The target was the SSCRP protein from Sordariomycetidae.

Target sequence: MRALILATLLGLAASLPTEPEAAAAPVGYNLTIPADGLPHPTNNGLNINLIDAPDFNIEWCQFQTRQPVTMVWQTTPSGVSNWRISQYAVGPPQPIDSVTCSGTCLQTYGDCYVNGQYVVSCCNGYCAANKCRPWTI

Starting binder sequence: GAVEPGVGRVMIFNFPDFENPEEAREFFRQRDREVEALAARIRREDGPEMAPFDALRLARRRLGEIDPAETARLYREWRAARRAAAQ

Predicted complex (target, then binder):
């Protein structure tokens, strides 16, 4: 009589071991977002816990969700740069419904520094020696 | 120069091992240190004319961090090495 009740409770704790790393392979997707100020649907129902914007400042984008959300900039060591914070941790993990980004960029060889001030990022390259340089050289 | 609407890549991740968020954070901290070290080297070689954010972007491209599949592969390798070292 006592054993049946205990076996039922133990059954709740028996989740089968999953295949490690292969079944838990990280998932993610890329979006290429025009910075046109319009919402772009992700069309992806994956629960998300991290967003990374390696090519631009993630603050230029807003990420729409269905549930209330906190997006925390990933802290970097030292106050050397705010550019390290191109990542958001997303809590609670949930799908991202759409992304709205704004901003402009300079064509190659445009002046990305003016009067010692960084003006705007380069469309397809990096800012060096006050000019936008192509990635391919 | 002409100014255009910006276009950028956003990589969006789910780490399937969510119950270990500190392990995932440690991976990204280590990757961030590697990216920062390479960006600093790039800036030393090219001088102060390269914007700090762009040195980081160039370092990330050279390290392959603009592809979610590559990032996932690096995470799996890092995690396996970490677990082997703990044994």
């Amino acid at each position: 009589m006592r054993a049946l009740i205990l076996a039922t409770l133990l059954g709740l704790a028996a989740s089968l071991p999953t295949e490690p790393e292969a079944a838990a392979a990280p998932v993610g997707y890329n979006l290429t977002i025009p910075a046109d100020g319009l919402p772009h649907p992700t069309n992806n129902g994956l629960n998300i816990n991290l967003i990374d914007a390696p090519d631009f400042n993630i603050e230029w984008c807003q990420f729409q969700t269905r549930q209330p959300v906190t997006m925390v900039w990933q802290t970097t060591p030292s106050g050397v740069s705010n550019w390290r914070i191109s990542q958001y941790a997303v809590g609670p993990p949930q799908p991202i419904d759409s992304v709205t980004c704004s901003g402009t960029c300079l064509q190659t060889y445009g002046d990305c520094y003016v009067n010692g001030q960084y003006v705007v990022s380069c469309c397809n390259g990096y800012c060096a020696a006050n000019k936008c340089r192509p990635w391919t050289i | 120069g002409a100014v255009e609407p910006g276009v950028g890549r956003v990589m969006i991740f789910n780490f399937p091992d969510f119950e270990n968020p500190e392990e995932a954070r440690e991976f990204f901290r280590q990757r961030d240190r590697e990216v920062e070290a390479l960006a600093a080297r790039i800036r030393r070689e090219d001088g102060p004319e390269m914007a700090p954010f762009d040195a980081l972007r160039l370092a990330r491209r050279r390290l392959g961090e603009i592809d979610p599949a590559e990032t996932a592969r690096l995470y799996r390798e890092w995690r396996a090495a970490r677990r082997a070292a703990a044994q």

All structures and binding effects described here were computed, and none was measured.

The first substitution, P5M, seemed to leave predicted affinity intact. Pro5, in the binder's first strand, had only grazed target Ala35 and the stretch from Gly103 to Cys105. The longer, more flexible methionine settled against target Ala35 and Asp36, but this brought no evident advantage. The starting design remained the reference, the best design so far and the basis for the next variant.

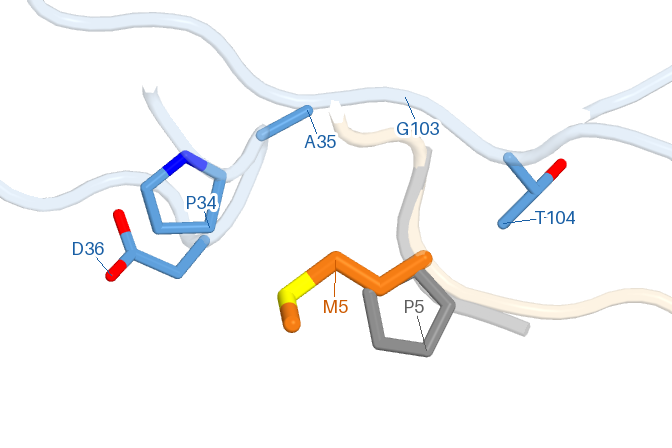
P5M beside target Ala35, Asp36 and Gly103, with the old side chain in gray, the new one in orange and target residues in blue. Here and below, any dashes link polar atoms that lie close in one sampled model; only those that persist from model to model count as bonds in the text.

Given V3F/E4M/F13W, the binder was predicted to bind about as well as before. In its first strand, Phe3 traded valine's contact with target Thr104 for Leu106, Val119 and Val120. Met4 lost glutamate's hydrogen bond to target Gln107 but kept the backbone pairing with Cys105. In the second strand, Trp13 lay against target Leu50, as phenylalanine had. The preserved backbone bonds may explain why the set was tolerated. It was not carried forward.

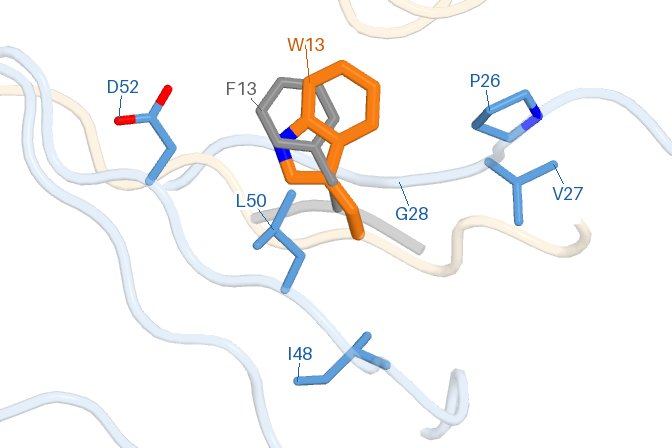
F13W with target Val27, Gly28 and Leu50.

In a word, the prediction for M11L/I12L/E19T was better. In the binder's second strand, Leu11 kept its backbone bond to target Asp52 and its contact with Pro54, while trading packing against Asp52 for Asn30. Binder Leu12 stayed against target Tyr29 and Ile48, exchanging Leu31 and Ile51 for Ile96. Loop position 19 had no lasting target contact in either form. Leucine's shape may have suited this largely hydrophobic surface, though no substitution was isolated. All three entered the reference.

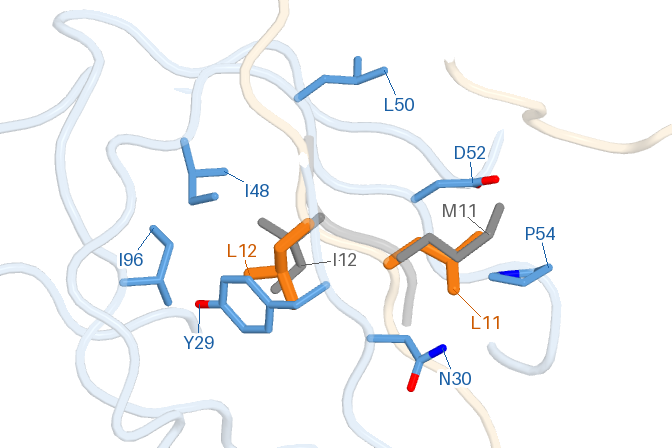
I12L and M11L among target Tyr29, Asn30, Ile48, Pro54 and Ile96.

P5R/G6A/A69L appeared to enhance computed affinity. Binder Arg5 rested against target Ala35 and Asp36, as proline had in the reference. In the adjoining loop, Ala6 added a backbone hydrogen bond with target Gly103 and a contact with Cys105. In the third helix, Leu69 reached target Pro26, which alanine had not. A less flexible loop and extra nonpolar contact could both have helped, and the set was kept as the new reference.

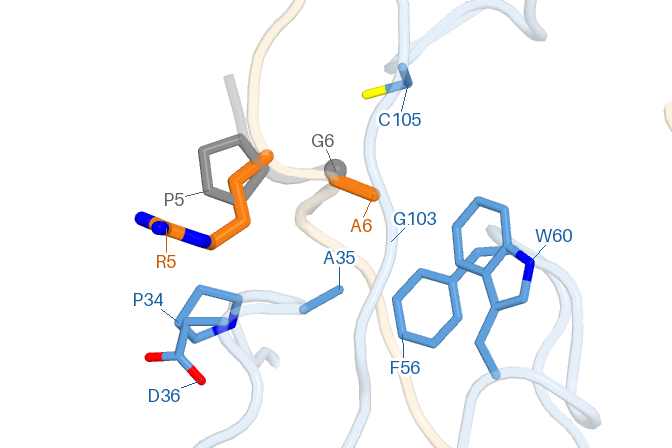
G6A and P5R near target Ala35, Asp36, Gly103 and Cys105.

With R9V, the binder was expected to bind far worse. Arg9, in the second strand, had formed a salt bridge with target Asp55. Valine preserved the backbone hydrogen bond to that residue but had no charge to pair with it. Neighboring binder residues Val10 and Leu12 also lost contact with target Phe63 and Ile51, respectively. Although binder Arg57 picked up a salt bridge to Asp55, it apparently could not compensate. Arg9 was retained.

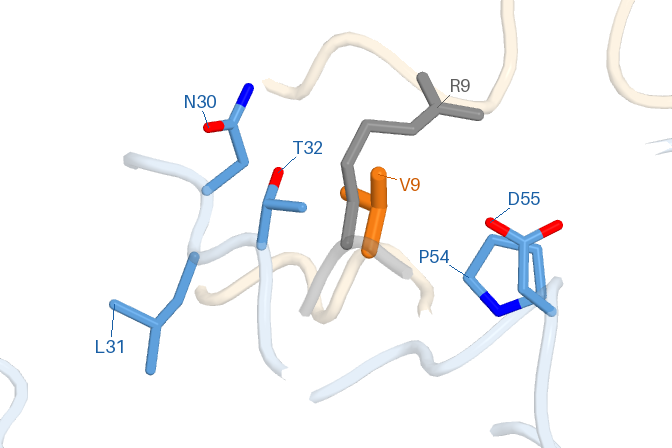
R9V with target Thr32, Pro54 and Asp55.

The computed verdict on L12F/E36Q/R60T was much worse. Binder Phe12 touched more of the target's hydrophobic residues, adding Leu31, Phe63 and Val99, while position 36 in the first helix stayed marginal. In the second helix, Thr60 gave up arginine's salt bridge with target Asp52 and its hydrogen bond and packing with Ile85. That loss or crowding by the phenyl ring could have been responsible, so added contacts were no guarantee of improvement. The reference stood.

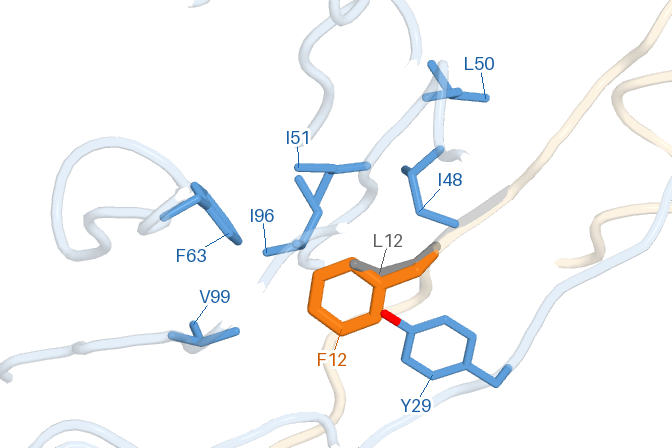
L12F among target Tyr29, Ile48, Phe63, Ile96 and Val99.

R57K seemed to strengthen predicted binding. In the binder's second helix, lysine did what arginine had done, hydrogen bonding to the backbone of target Cys122 and Gly125 and lying against Trp135. These contacts did not explain the gain. Elsewhere, among other shifts, binder Phe18 came against target Asn49 and Leu50, and binder Phe53 against target Asn57, so the slimmer cation may have let the binder seat differently. This variant became the reference.

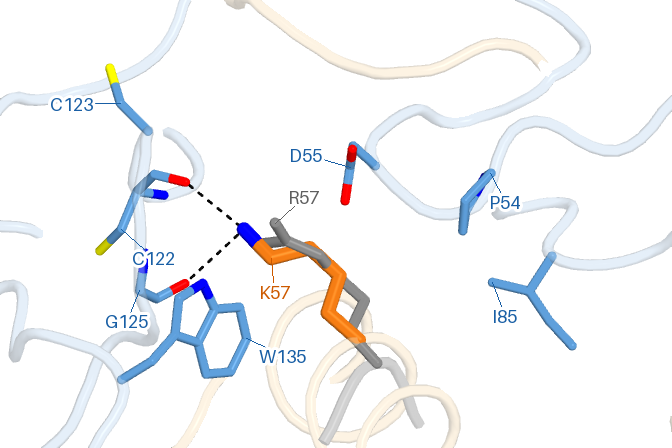
R57K beside target Cys122, Gly125 and Trp135.

A binder carrying F13W/A40R/E49G was predicted to bind much less well. Its Trp13 kept the strand pairing, but the larger ring met target Val27 and Gly28 instead of Leu50, and binder Phe18 lost Leu50 too. Arg40, in the first helix, newly reached target Trp83, while Gly49, in a loop, still hydrogen bonded to target Ala129 but no longer packed there. Uncovering Leu50 was a plausible cost, though not an isolated one. The variant was dropped.

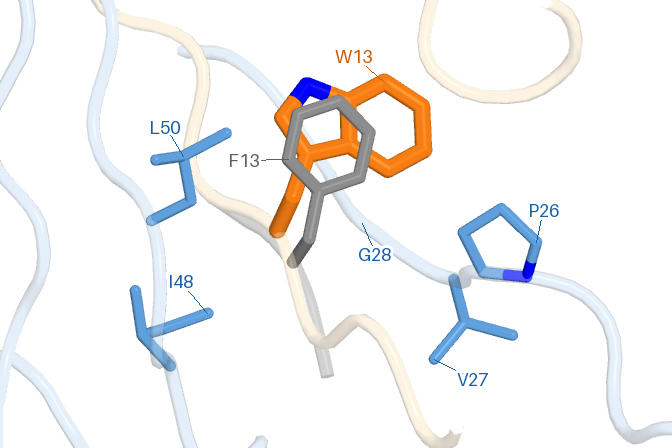
F13W near target Val27, Gly28, Ile48 and Leu50.

In short, A2R/R33A/A40R was modelled as far worse. Near the binder's amino terminus, Arg2 kept alanine's contacts with target Gln107, and position 33 in the first helix had no stable target contact either way. Binder Arg40 again met target Trp83, now joined by its helix neighbors Glu36, Ala39 and Arg43, while binder Phe53 lost that ring. Rearrangement around Trp83 may have been unfavorable, but the blame could not be assigned to one substitution. None was kept.

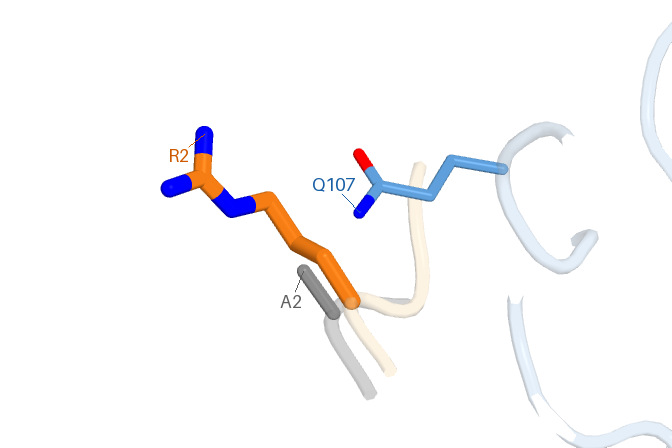
A2R next to target Gln107.

N14R appeared to diminish predicted affinity sharply. At the end of the binder's second strand, Asn14 had hydrogen bonded to the backbone of target Asn47. Arginine kept the pairing with target Val27 and the packing against Leu46 and Asn47, but lost that bond. The short amide probably placed its polar group at a distance that the long arginine could not match. Asn14 stayed.

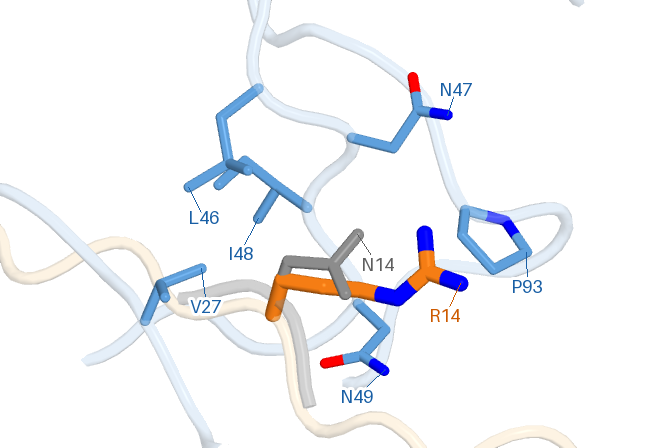
N14R with target Val27, Leu46 and Asn47.

Given F13W/R25E/D32N, the binder was expected to hold the target far more weakly. Trp13 again left target Leu50 for Val27 and Gly28. In the binder's first helix, the charge reversal at position 25 removed a hydrogen bond to the backbone of target Gln87, which a carboxylate cannot donate, and shifted packing from Val72 to Met71. Binder Asn32 touched target Thr75 but lost aspartate's bond to Ser86. Any of these could have mattered, and the reference was unchanged.

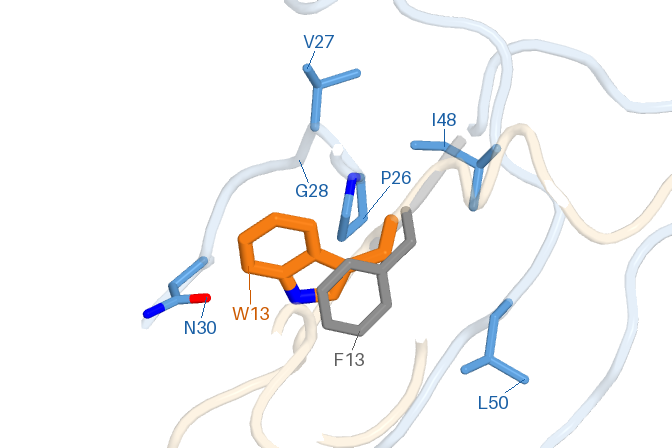
F13W alongside target Val27, Gly28, Asn30 and Leu50.

The one-word prediction for E49G alone was neutral. Glu49, in the loop before the binder's second helix, had packed against target Ala129 and hydrogen bonded to its backbone, whereas glycine only brushed Ala129 and Tyr113. The glutamate thus seemed dispensable, which pointed to F13W or A40R as the likelier problem in F13W/A40R/E49G. With nothing gained, the reference kept Glu49.

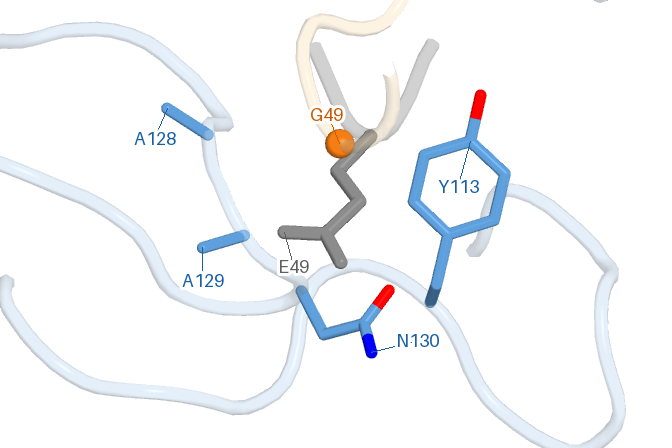
E49G near target Tyr113, Ala128 and Ala129.

F13W/F18M/E49G seemed to reduce computed affinity greatly. Binder Trp13 once more turned from target Leu50 toward Val27 and Gly28. In the loop after that strand, Met18 lost phenylalanine's packing against target Asn49 and Leu50, along with its backbone bond to Asn49. Binder Gly49 made a backbone bond with target Ala129. Since E49G alone had been harmless, suspicion fell on replacing the phenylalanines around Leu50. The set was discarded.

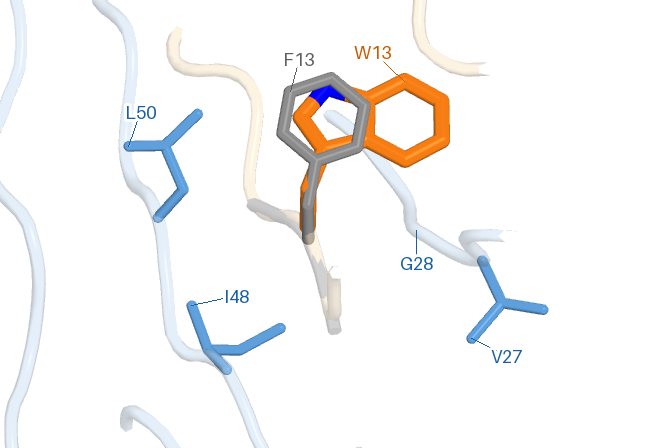
F13W with target Val27, Gly28, Ile48 and Leu50.

With G8N/F13W/R25E, binding was predicted to be much poorer. In the binder's second strand, Asn8 kept the backbone pairing with target Ile33 but put a polar amide against nonpolar Phe56, Cys61 and Cys101, where glycine had no side chain to accommodate. Binder Trp13 lost its packing against target Leu50, and binder Glu25 lost Val72 and the bond to Gln87 on the target. Each substitution had a plausible cost, and none was adopted.

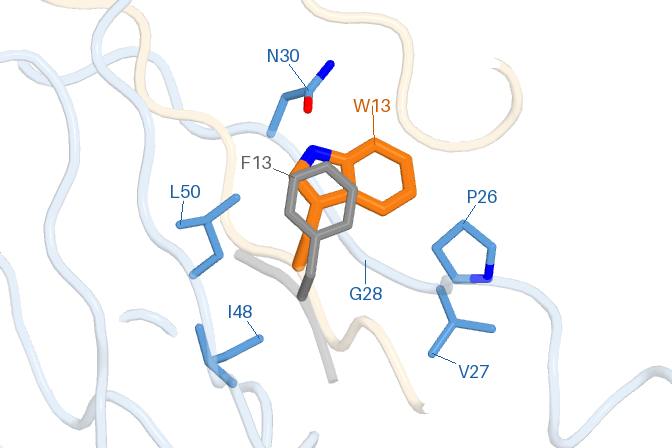
F13W beside target Pro26, Val27, Gly28 and Leu50.

Summed up, the prediction for R29M/F53L/P68Y was far worse. In the binder's first helix, Met29 still touched target Gln74 but lost arginine's hydrogen bond to it. In the second, Leu53 kept target Trp83 but no longer reached Asn57 or Ser121. In the third, Tyr68 met target Val27 where proline had met Pro26. With all three helices altered, the cause could not be localized. The reference held.

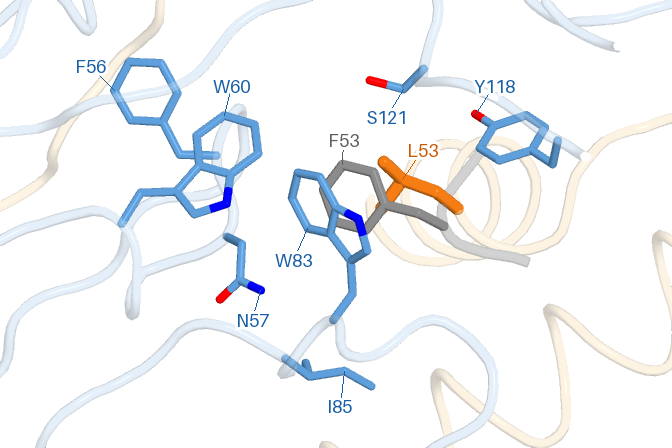
F53L among target Asn57, Trp83 and Ser121.

R5P/F53P/K57R appeared to weaken modelled binding severely. Binder Pro5 kept target Asp36 but lost Ala35. Binder Pro53 touched target Trp83 and Tyr118 while losing Asn57 and Ser121, and its constrained backbone may have altered the start of the second helix. Restored Arg57 kept its bonds to the target backbone, but left Trp135 and sat near the like charge of target Arg84. This agreed with the earlier preference for lysine without isolating it. The variant was set aside.

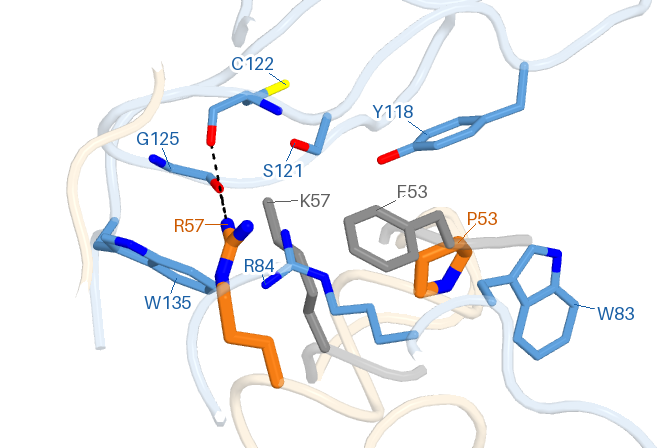
K57R and F53P with target Trp83, Arg84, Tyr118 and Trp135.

A binder given V3L/F28I/L58G was expected to bind far less tightly. Its Leu3 moved from target Thr104 to Leu106, and Ile28, in the first helix, kept target Leu50 but lost Gln87. Gly58 gave up nearly all of leucine's contact with target Trp135 and put a poor helix former into the second helix. Position 3 had earlier tolerated phenylalanine, so the other two substitutions seemed the likelier causes. Nothing was carried forward.

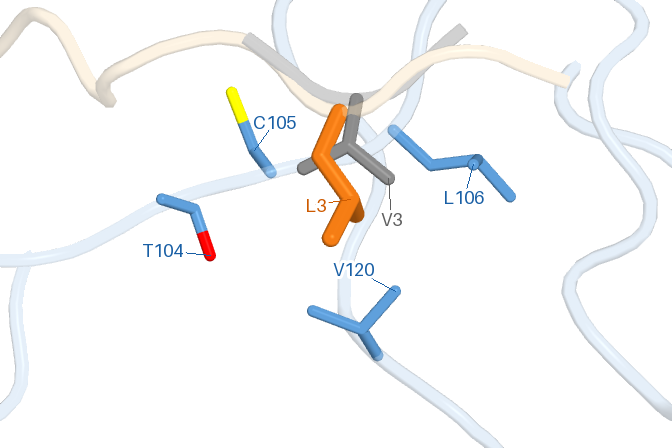
V3L near target Thr104, Leu106 and Val120.

For F18M alone, the computed verdict was much worse. Methionine preserved the binder loop's backbone hydrogen bond to target Asn49 but lost the packing against Asn49 and Leu50. A flexible hydrophobic chain apparently could not stand in for the flat aromatic ring. This substitution could therefore have sufficed for the decline with F13W/F18M/E49G. Phe18 was retained.

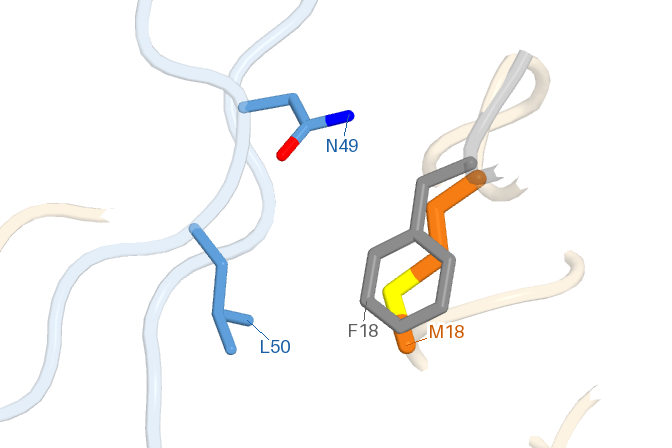
F18M beside target Asn49 and Leu50.

G8R/I66D/L69E seemed to lower predicted affinity steeply. Binder Arg8 pressed against target Phe56, Trp60, Cys61 and Cys101 and hydrogen bonded to the backbone of Ser102, while binder Arg9 lost its backbone bond to target Asp55. Asp66, in the loop before the third helix, lost isoleucine's contacts with target Asp52 and Gln87, and binder Glu69 lost target Pro26. Placing a bulky charge in a nonpolar site and removing hydrophobic packing could both have contributed. The reference stayed as it was.

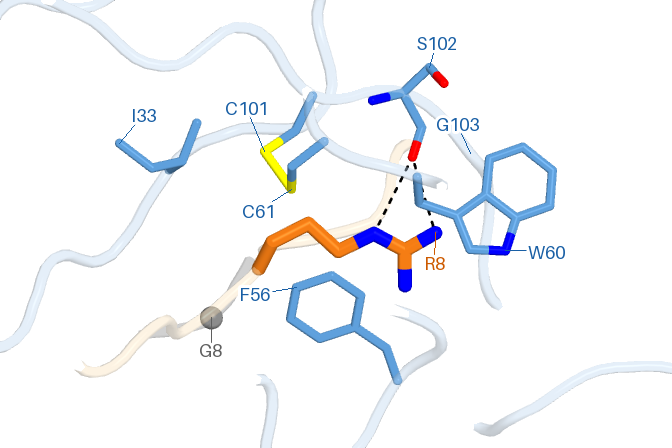
G8R among target Phe56, Trp60, Cys61, Cys101 and Ser102.

The best design overall was the reference established by R57K, carrying P5R/G6A/M11L/I12L/E19T/R57K/A69L relative to the start. It was predicted to bind far better than the starting design, and its interface was modelled with confidence.

Final binder sequence: GAVERAVGRVLLFNFPDFTNPEEAREFFRQRDREVEALAARIRREDGPEMAPFDALKLARRRLGEIDPLETARLYREWRAARRAAAQ

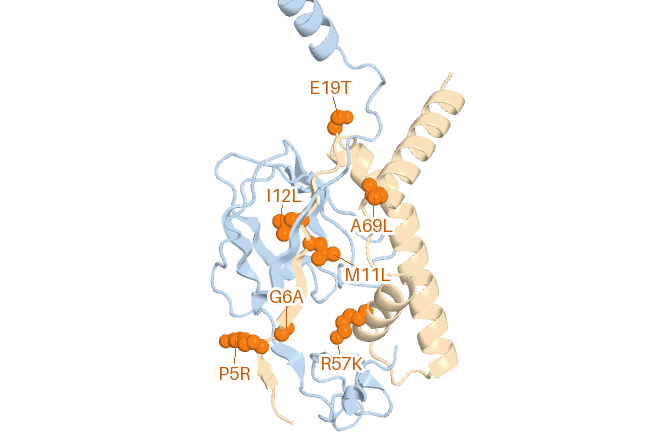
The whole final complex, with the target in pale blue, the binder in pale orange and the side chains that differ from the start as orange spheres.

The predictions favored a binder whose strands paired with the target's backbone, especially through binder positions 8 to 14. Along that stretch they favored glycine at 8, arginine at 9 facing target Asp55, hydrophobic residues at 10 to 13, and asparagine at 14 for the backbone of target Asn47. Beyond it, they favored phenylalanine at 18 against target Asn49 and Leu50, and lysine at 57 beside target Cys122, Gly125 and Trp135. The evidence was firmest for binder positions 9, 14, 18 and 57, each changed alone. Support for Ala6 and for leucine at 11, 12 and 69 came only from combined substitutions, as did the case for keeping Arg25, Phe53, Leu58 and Arg60 on the binder's helices.

The predictions went against variants that put large or polar side chains at binder position 8, stripped hydrogen bond donors from the helices, or thinned the packing around target Leu50, Trp135 and Pro26. Binder Trp13 was tolerated in the starting background, but every later variant containing it fared poorly, as did both with Arg40, though neither substitution was tried alone. Overall, the predictions favored modest changes in shape that preserved strand pairing and existing polar bonds over bulkier side chains that simply touched more of the target.